Single mutations in a minibinder designed against a DUF222 domain-containing protein

The target is a DUF222 domain-containing protein from Gordonia jinhuaensis.

Target sequence: MSLVEQSVESDPDLSALGLPESLDEVDAAGLGEVVVRARRAGALMDWHRLRAMAEVFERLVAPYAEEDRRVYDAHARAANEIAMMLGRSQAGVETELMDAAHLFAGLPHVAQCLHDGVITGGHIRTIIARTALVGGQEYAPLVDDELAEALRRQGSWSLQRLRDERVRWFV

Starting binder sequence: MDEEEKLEAELKEVLVEMRDELDELWKELRKESGDDDDDDDEVFAKFVDSFLEMVEEKYKAVKAEAK

Structure prediction before any mutation:
Amino acid sequence: MSLVEQSVESDPDLSALGLPESLDEVDAAGLGEVVVRARRAGALMDWHRLRAMAEVFERLVAPYAEEDRRVYDAHARAANEIAMMLGRSQAGVETELMDAAHLFAGLPHVAQCLHDGVITGGHIRTIIARTALVGGQEYAPLVDDELAEALRRQGSWSLQRLRDERVRWFV
Amino acid sequence: MDEEEKLEAELKEVLVEMRDELDELWKELRKESGDDDDDDDEVFAKFVDSFLEMVEEKYKAVKAEAK
């Protein structure tokens, strides 16, 4: 079996993501639902990408945390490999590796909100940035719990508003 | 129940009561930004900032009362 056959591009399995194979017979109301489901699918893919990056950090970087030179070198090497594969800057990947590790170690309930499509990858970046100084506080686990609860309470409101307006959009 | 467990339980109760306040804050922030889609990221950041300020404020109040 040639490498070409293993590299044949195909669409992902859209039905597994709740997405139609074609928009040809999707009416205007159905298009609104496709937009919502695609947003959720994107959030799920962001969760998986970030989870993998957190695992890279925990396996390849975190073991050297007590050795400043080694941890710096390990972080740079891990980020460089990912950056080359993705066509991204090494510095950006270094930041995202640390952000992913922070998310899954300190904010697991917030991370689950991303997995469940309650929030987006953009929301996660904002949360990580704003919670950077919470680590080490006695109340840090309660931040994760209560922020996740707040996001779930508001996420339904936002999605309901979009559904209530869809008739006006998709005539 | 030891003093640390009492402090944590009191803080949890205060934070649970804060949930309705956060719901109203979110609604107000969304209402104020209503017509400008570019504000969605800024509105979200304001919500997170306000949440964190409220948690820290409640924690300090509960801790001060525990002395």

All structures and effects described here are computed, and none has been measured in an experiment.

Step 1 introduces D36N in the binder's second helix, and the mutant is level with the starting design by the score. Neither aspartate nor asparagine keeps a stable contact with the target, so the negative charge here appears to matter little. The starting design remains the baseline.

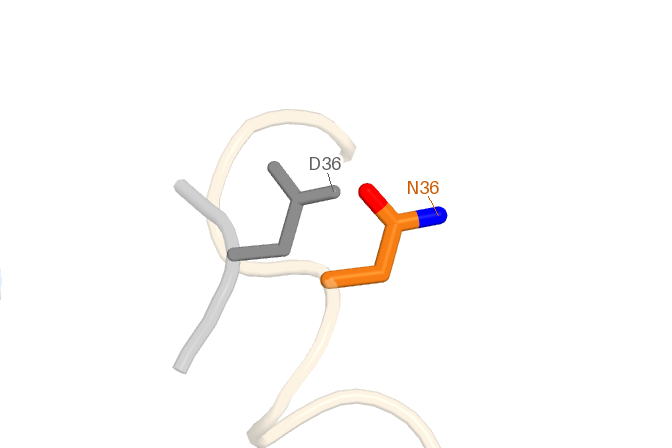
D36N, with the old binder overlaid on the new pose and no target residue near enough to draw; close-ups show the old side chain in gray, the new one in orange and target residues in blue. Each close-up shows one of several predicted models, with close polar atoms joined by dashes; the text goes by what most predictions agree on, which may be fewer bonds.

Step 2 tests L7R in the first helix, which underperforms the baseline in silico. The leucine has no persistent target contact, and the arginine only grazes target E138, without forming a salt bridge. These contacts do not explain the decline. The mutation is dropped.

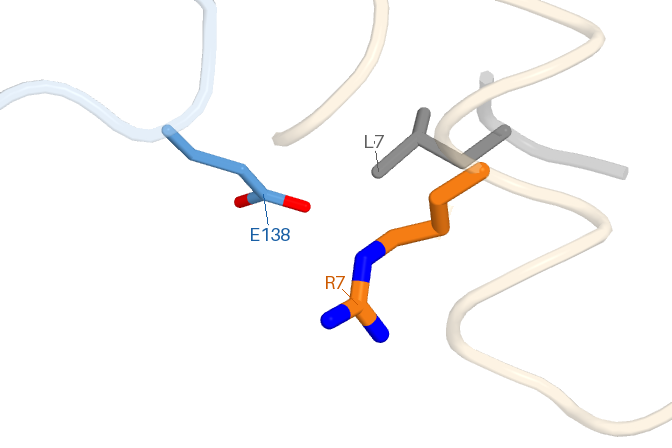
L7R, shown with target E138.

In step 3, L11A leaves predicted binding essentially unchanged. The first-helix leucine rests against target L142, which the much shorter alanine scarcely reaches. On the second helix, meanwhile, binder V55 gains contact with target V143 and binder E56 with target Y139. These additions may offset the lost hydrophobic packing. The baseline is retained.

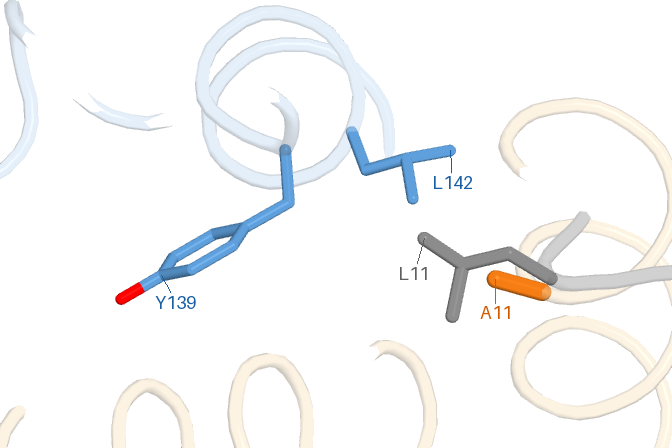
L11A, shown with target Y139 and L142.

Step 4 makes F47Y in the second helix, and the result is inferior by the score. The phenylalanine lies against target A150, whereas the tyrosine only brushes A150 and L147. Binder L15 also loses its contact with target L142. A plausible reading is that the added hydroxyl is poorly accommodated beside these nonpolar residues and unsettles the fit. F47 is kept.

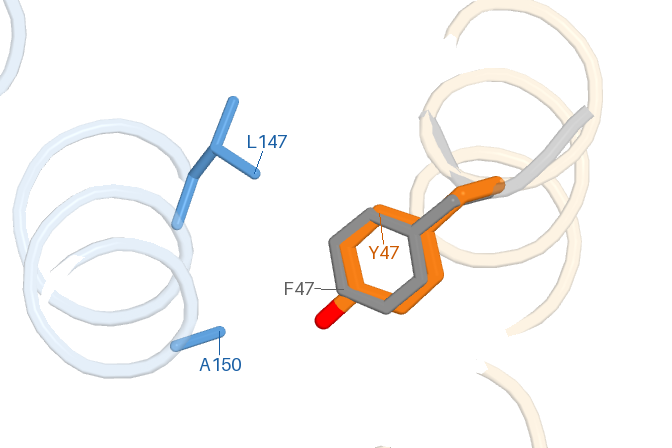
F47Y, shown with target L147 and A150.

Step 5, Y59A, performs on a par with the baseline in silico. Late in the second helix, the tyrosine hydrogen bonds to target E138 and leans against both E138 and Y139. Alanine keeps only the contact with Y139. The ring and its hydrogen bond thus seem dispensable, perhaps because a polar interaction at the edge of an interface competes with water. The mutation is not adopted.

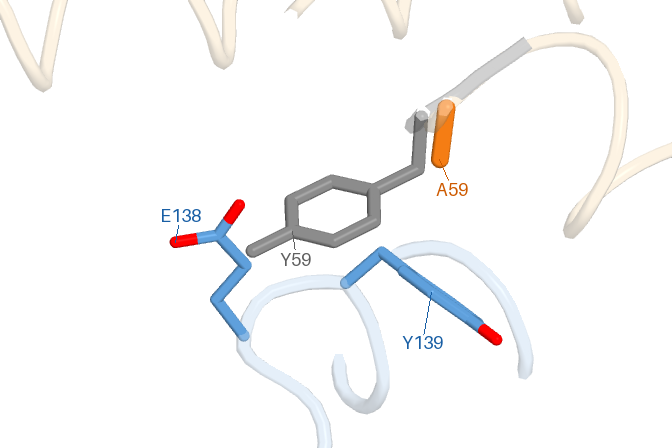
Y59A, shown with target E138 and Y139.

In step 6, the R19Q mutant is predicted to bind about as tightly as the baseline. The arginine, in the first helix, forms a salt bridge with target E146 and lies alongside E149 and R153. Glutamine hydrogen bonds to both the side chain and the backbone of E146, retains the other contacts and adds target A150. A neutral hydrogen-bonding group can apparently stand in for the charge. With no gain, R19 stays.

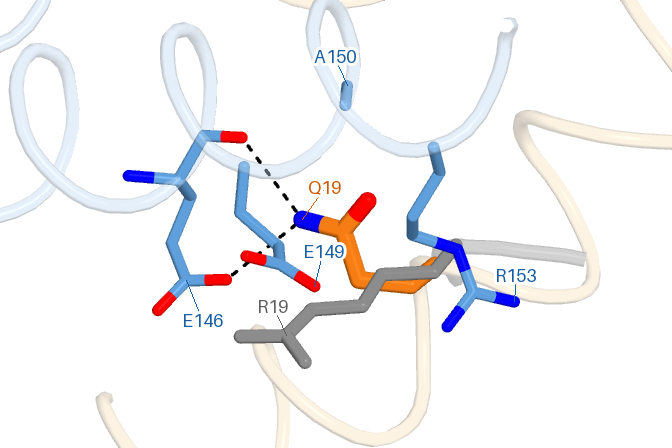
R19Q, shown with target E146, E149, A150 and R153.

Step 7 introduces A45L in the second helix, with no appreciable change in the score. Alanine sits at the limit of contact with target T126 and R130. The larger leucine settles against T126, but binder D49 no longer packs against R130. One contact is in effect traded for another, which may be why the extra bulk brings nothing. The baseline stands.

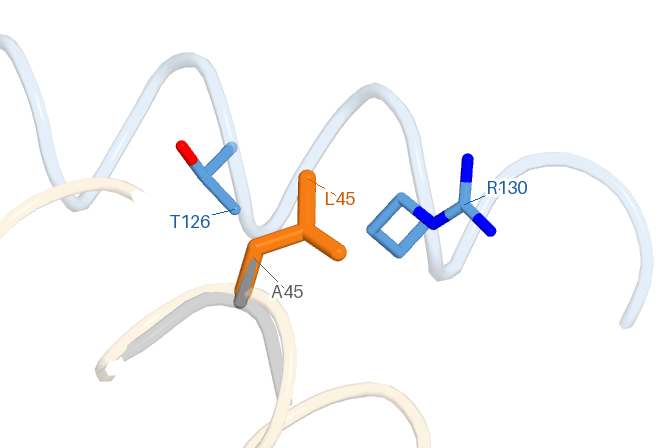
A45L, shown with target T126 and R130.

Step 8 tests F51Y, which is predicted to bind more weakly than the baseline. This second-helix phenylalanine is set against target V143, E146 and L147. Tyrosine stays in contact with E146 and L147 and hydrogen bonds to the backbone of V143 and L147. Elsewhere, binder D40 gains a salt bridge with target R161, while binder F47 comes away from target A150. Backbone groups in a helix already have hydrogen-bond partners, so the new bonds may not repay the cost of burying a hydroxyl and disturbing the packing. The mutation is discarded.

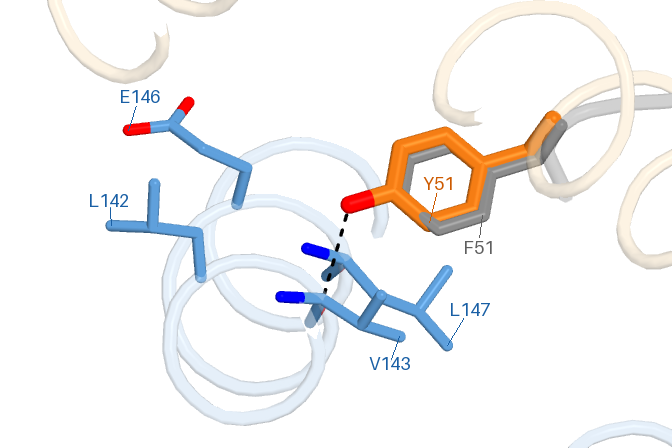
F51Y, shown with target L142, V143, E146 and L147.

In step 9, F47W matches the baseline by the score. Tryptophan preserves the phenylalanine's contact with target A150 and extends to L147, L151 and W157. The site evidently has room for a larger, mostly nonpolar ring, which suggests that the difficulty with tyrosine lies in its hydroxyl rather than its size. The wider contact brings no net benefit, and F47 remains.

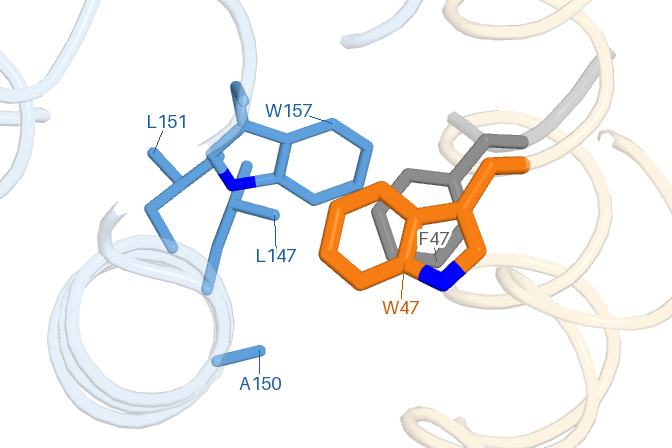
F47W, shown with target L147, A150, L151 and W157.

Step 10 makes F51Q, and the mutant underperforms by a wide margin in silico. No reliable binding pose is obtained, so the glutamine's contacts cannot be described. The mutation replaces the ring that covers target V143 and L147 with a flexible polar amide. Taken with F51Y, the result suggests that this position needs a fully nonpolar side chain. The baseline is unchanged.

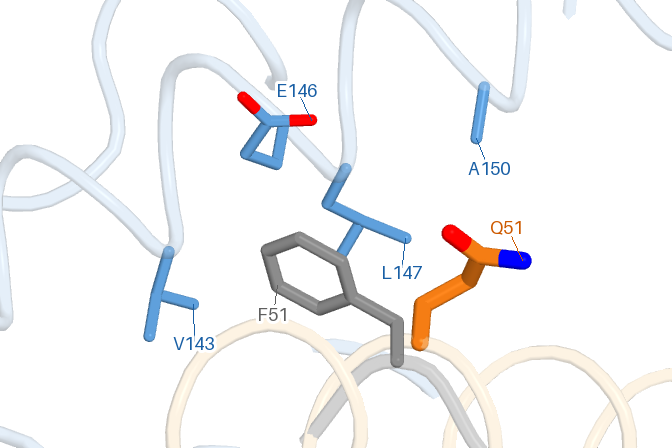
F51Q, shown with target V143, E146, L147 and A150.

Step 11, V48K, is far inferior to the baseline by the score. In the baseline, this second-helix valine sits against target R130, whose long side chain offers some nonpolar surface. The lysine mutant cannot be placed on the target with confidence. A longer, positively charged residue next to an arginine would be expected to cause repulsion and crowding, although the uncertain model cannot confirm either. V48 is retained.

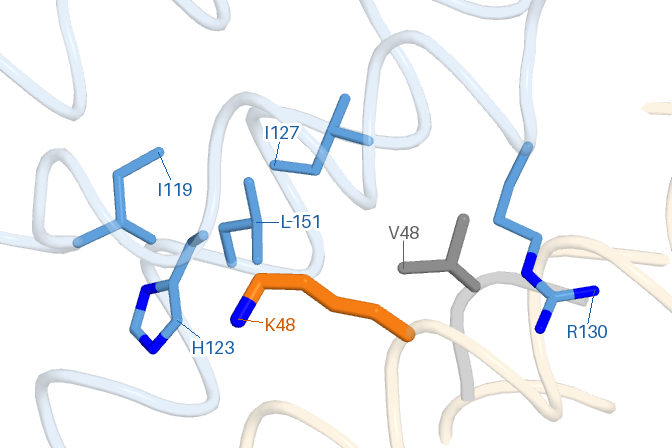
V48K, shown with target I119, H123, I127, R130 and L151.

In step 12, W26N is predicted to bind more weakly. The first-helix tryptophan lies against target Q154. Asparagine maintains that contact, adds a hydrogen bond to Q154 and reaches target W157, but binder F47 loses its contact with target A150. The large ring may help to hold the neighboring packing in place, a role that a small polar side chain would fill poorly. The mutation is not carried forward.

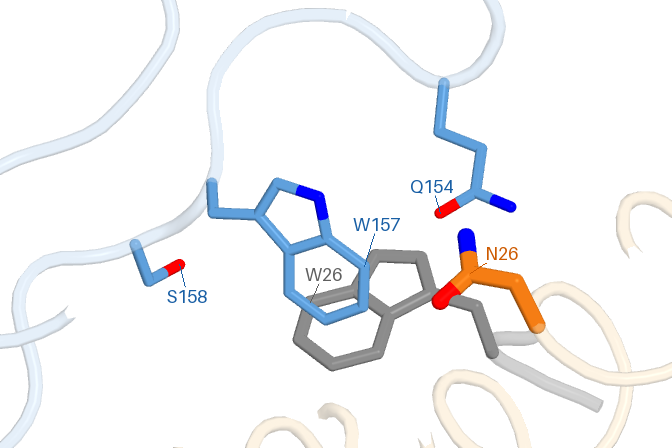
W26N, shown with target Q154, W157 and S158.

Step 13 introduces L52V in the second helix, which strongly underperforms the baseline in silico. Leucine reaches target R130, T131 and V143, whereas valine meets only V134. Binder V55 gains contact with target V143, and binder E56 packs against and hydrogen bonds to target Y139. On the first helix, however, K12 and L15 both lose target L142, and D20 loses its salt bridge with target R153. The shorter, beta-branched side chain probably fails to fill the site and lets the binder shift, so being hydrophobic is not enough. L52 stays.

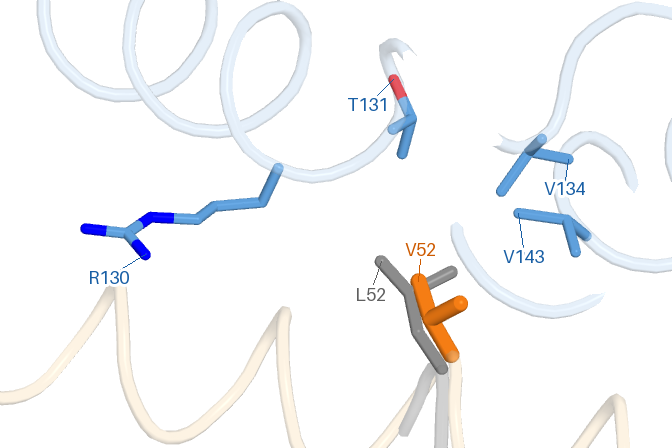
L52V, shown with target R130, T131, V134 and V143.

Step 14 tests D23L, which is inferior to the baseline by the score. The first-helix aspartate forms a salt bridge with target R153 and a hydrogen bond with Q154. Leucine can make neither and has only glancing contact with both residues. This polar part of the target appears to call for a complementary polar partner, and D23 is kept.

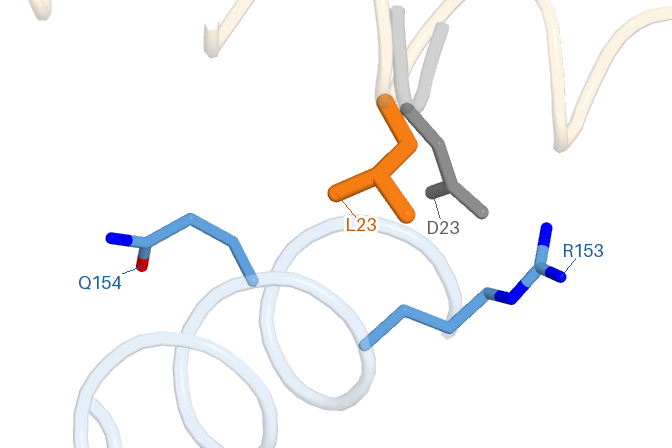
D23L, shown with target R153 and Q154.

In step 15, the L52E mutant is predicted to bind much more weakly than the baseline. Its placement on the target is too uncertain for contacts to be assigned. Although target R130 is a possible salt-bridge partner, the leucine also contacts T131 and V143, and burying a carboxylate there is likely to be costly. Together with L52V, this points to a need for both nonpolar character and sufficient reach. The mutation is dropped.

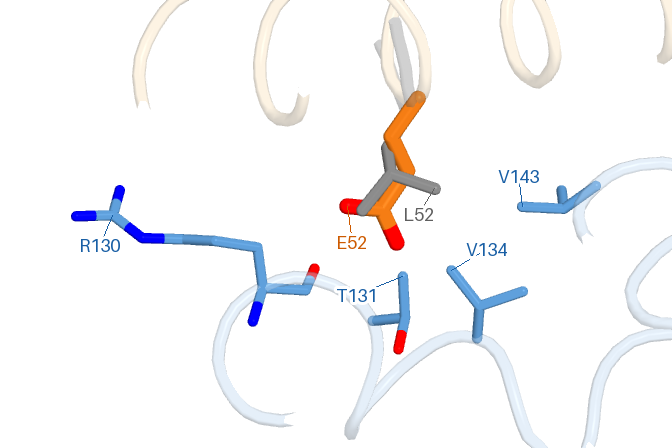
L52E, shown with target R130, T131, V134 and V143.

Step 16 makes E4Q, near the start of the first helix, and the mutant outperforms the baseline in silico. The glutamate has no lasting contact with the target, and the glutamine only skims target E138. Removing a negative charge near that acidic residue may ease repulsion, but so faint a contact does not establish the cause. The E4Q design becomes the baseline.

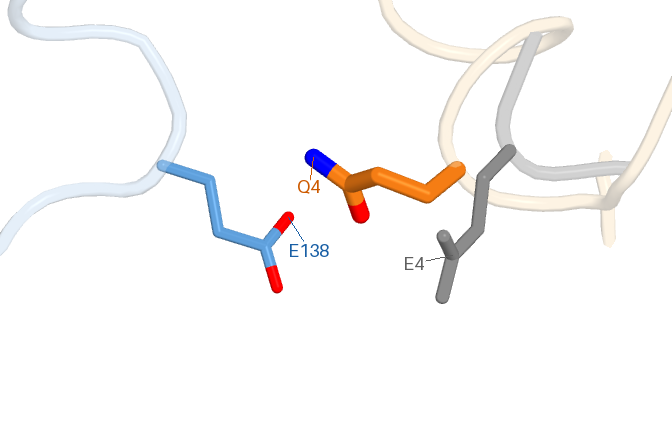
E4Q, shown with target E138.

Step 17 adds F44M to the E4Q baseline, and the result is superior by the score. In the second helix, methionine contacts the same target residues as phenylalanine: H123, T126, I127 and L151. The changes lie further along that helix, where binder A45 now meets target R130, F47 gains target L147, and L52 exchanges target R130 for V134. The flexible, still hydrophobic methionine may conform to the site better than a rigid ring and allow the helix to seat more favorably. The mutation is adopted.

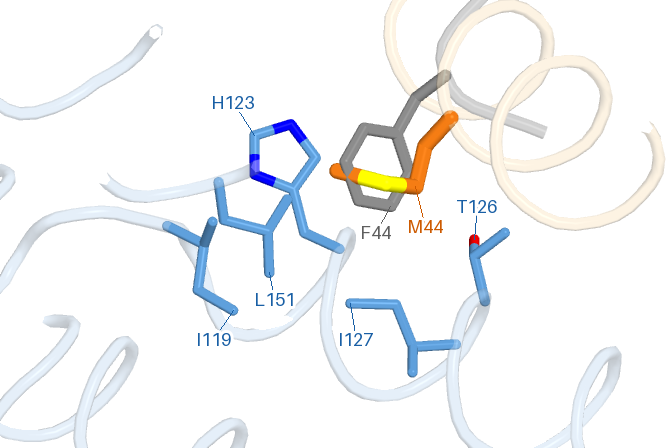
F44M, shown with target I119, H123, T126, I127 and L151.

The best design overall is E4Q+F44M. It is predicted to bind more tightly than the starting design, and its interface is modelled with confidence.

Final binder sequence: MDEQEKLEAELKEVLVEMRDELDELWKELRKESGDDDDDDDEVMAKFVDSFLEMVEEKYKAVKAEAK

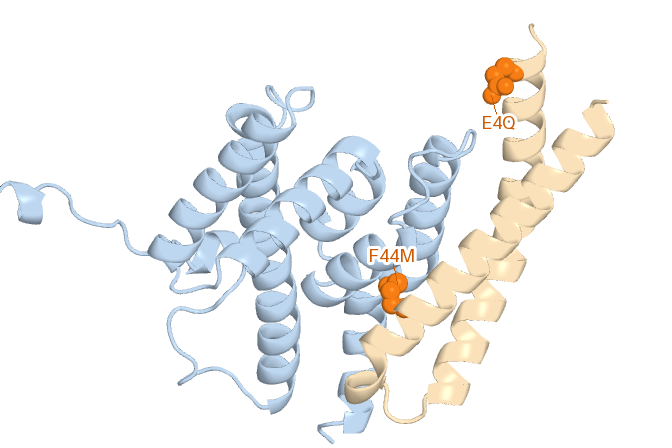
The final complex, with the target in pale blue, the binder in pale orange and the side chains that differ from the start as orange spheres.

For this target, the predictions favor a nonpolar face on the binder's second helix, formed by positions 44, 47, 48, 51 and 52. Methionine is preferred to phenylalanine at 44, against target H123, T126, I127 and L151. Position 47 accepts phenylalanine or tryptophan over target L147 and A150. The models favor valine at 48 beside target R130, phenylalanine at 51 over target V143 and L147, and leucine at 52 against target T131, V134 and V143.

On the first helix, the predictions favor an acidic residue at 23, facing target R153 and Q154, and the large ring of tryptophan at 26. Either arginine or glutamine at 19 can partner target E146. At 4, near target E138, glutamine is preferred to glutamate. Positions 11, 36, 45 and 59 each tolerate the one substitution tested.

The changes most strongly disfavored in silico are a charged or polar replacement at 48, 51 or 52 and a shorter side chain at 52. Tyrosine at 47 or 51, leucine at 23, asparagine at 26 and arginine at 7 are also disfavored. Added hydrogen bonds do not appear to compensate for disturbed nonpolar packing.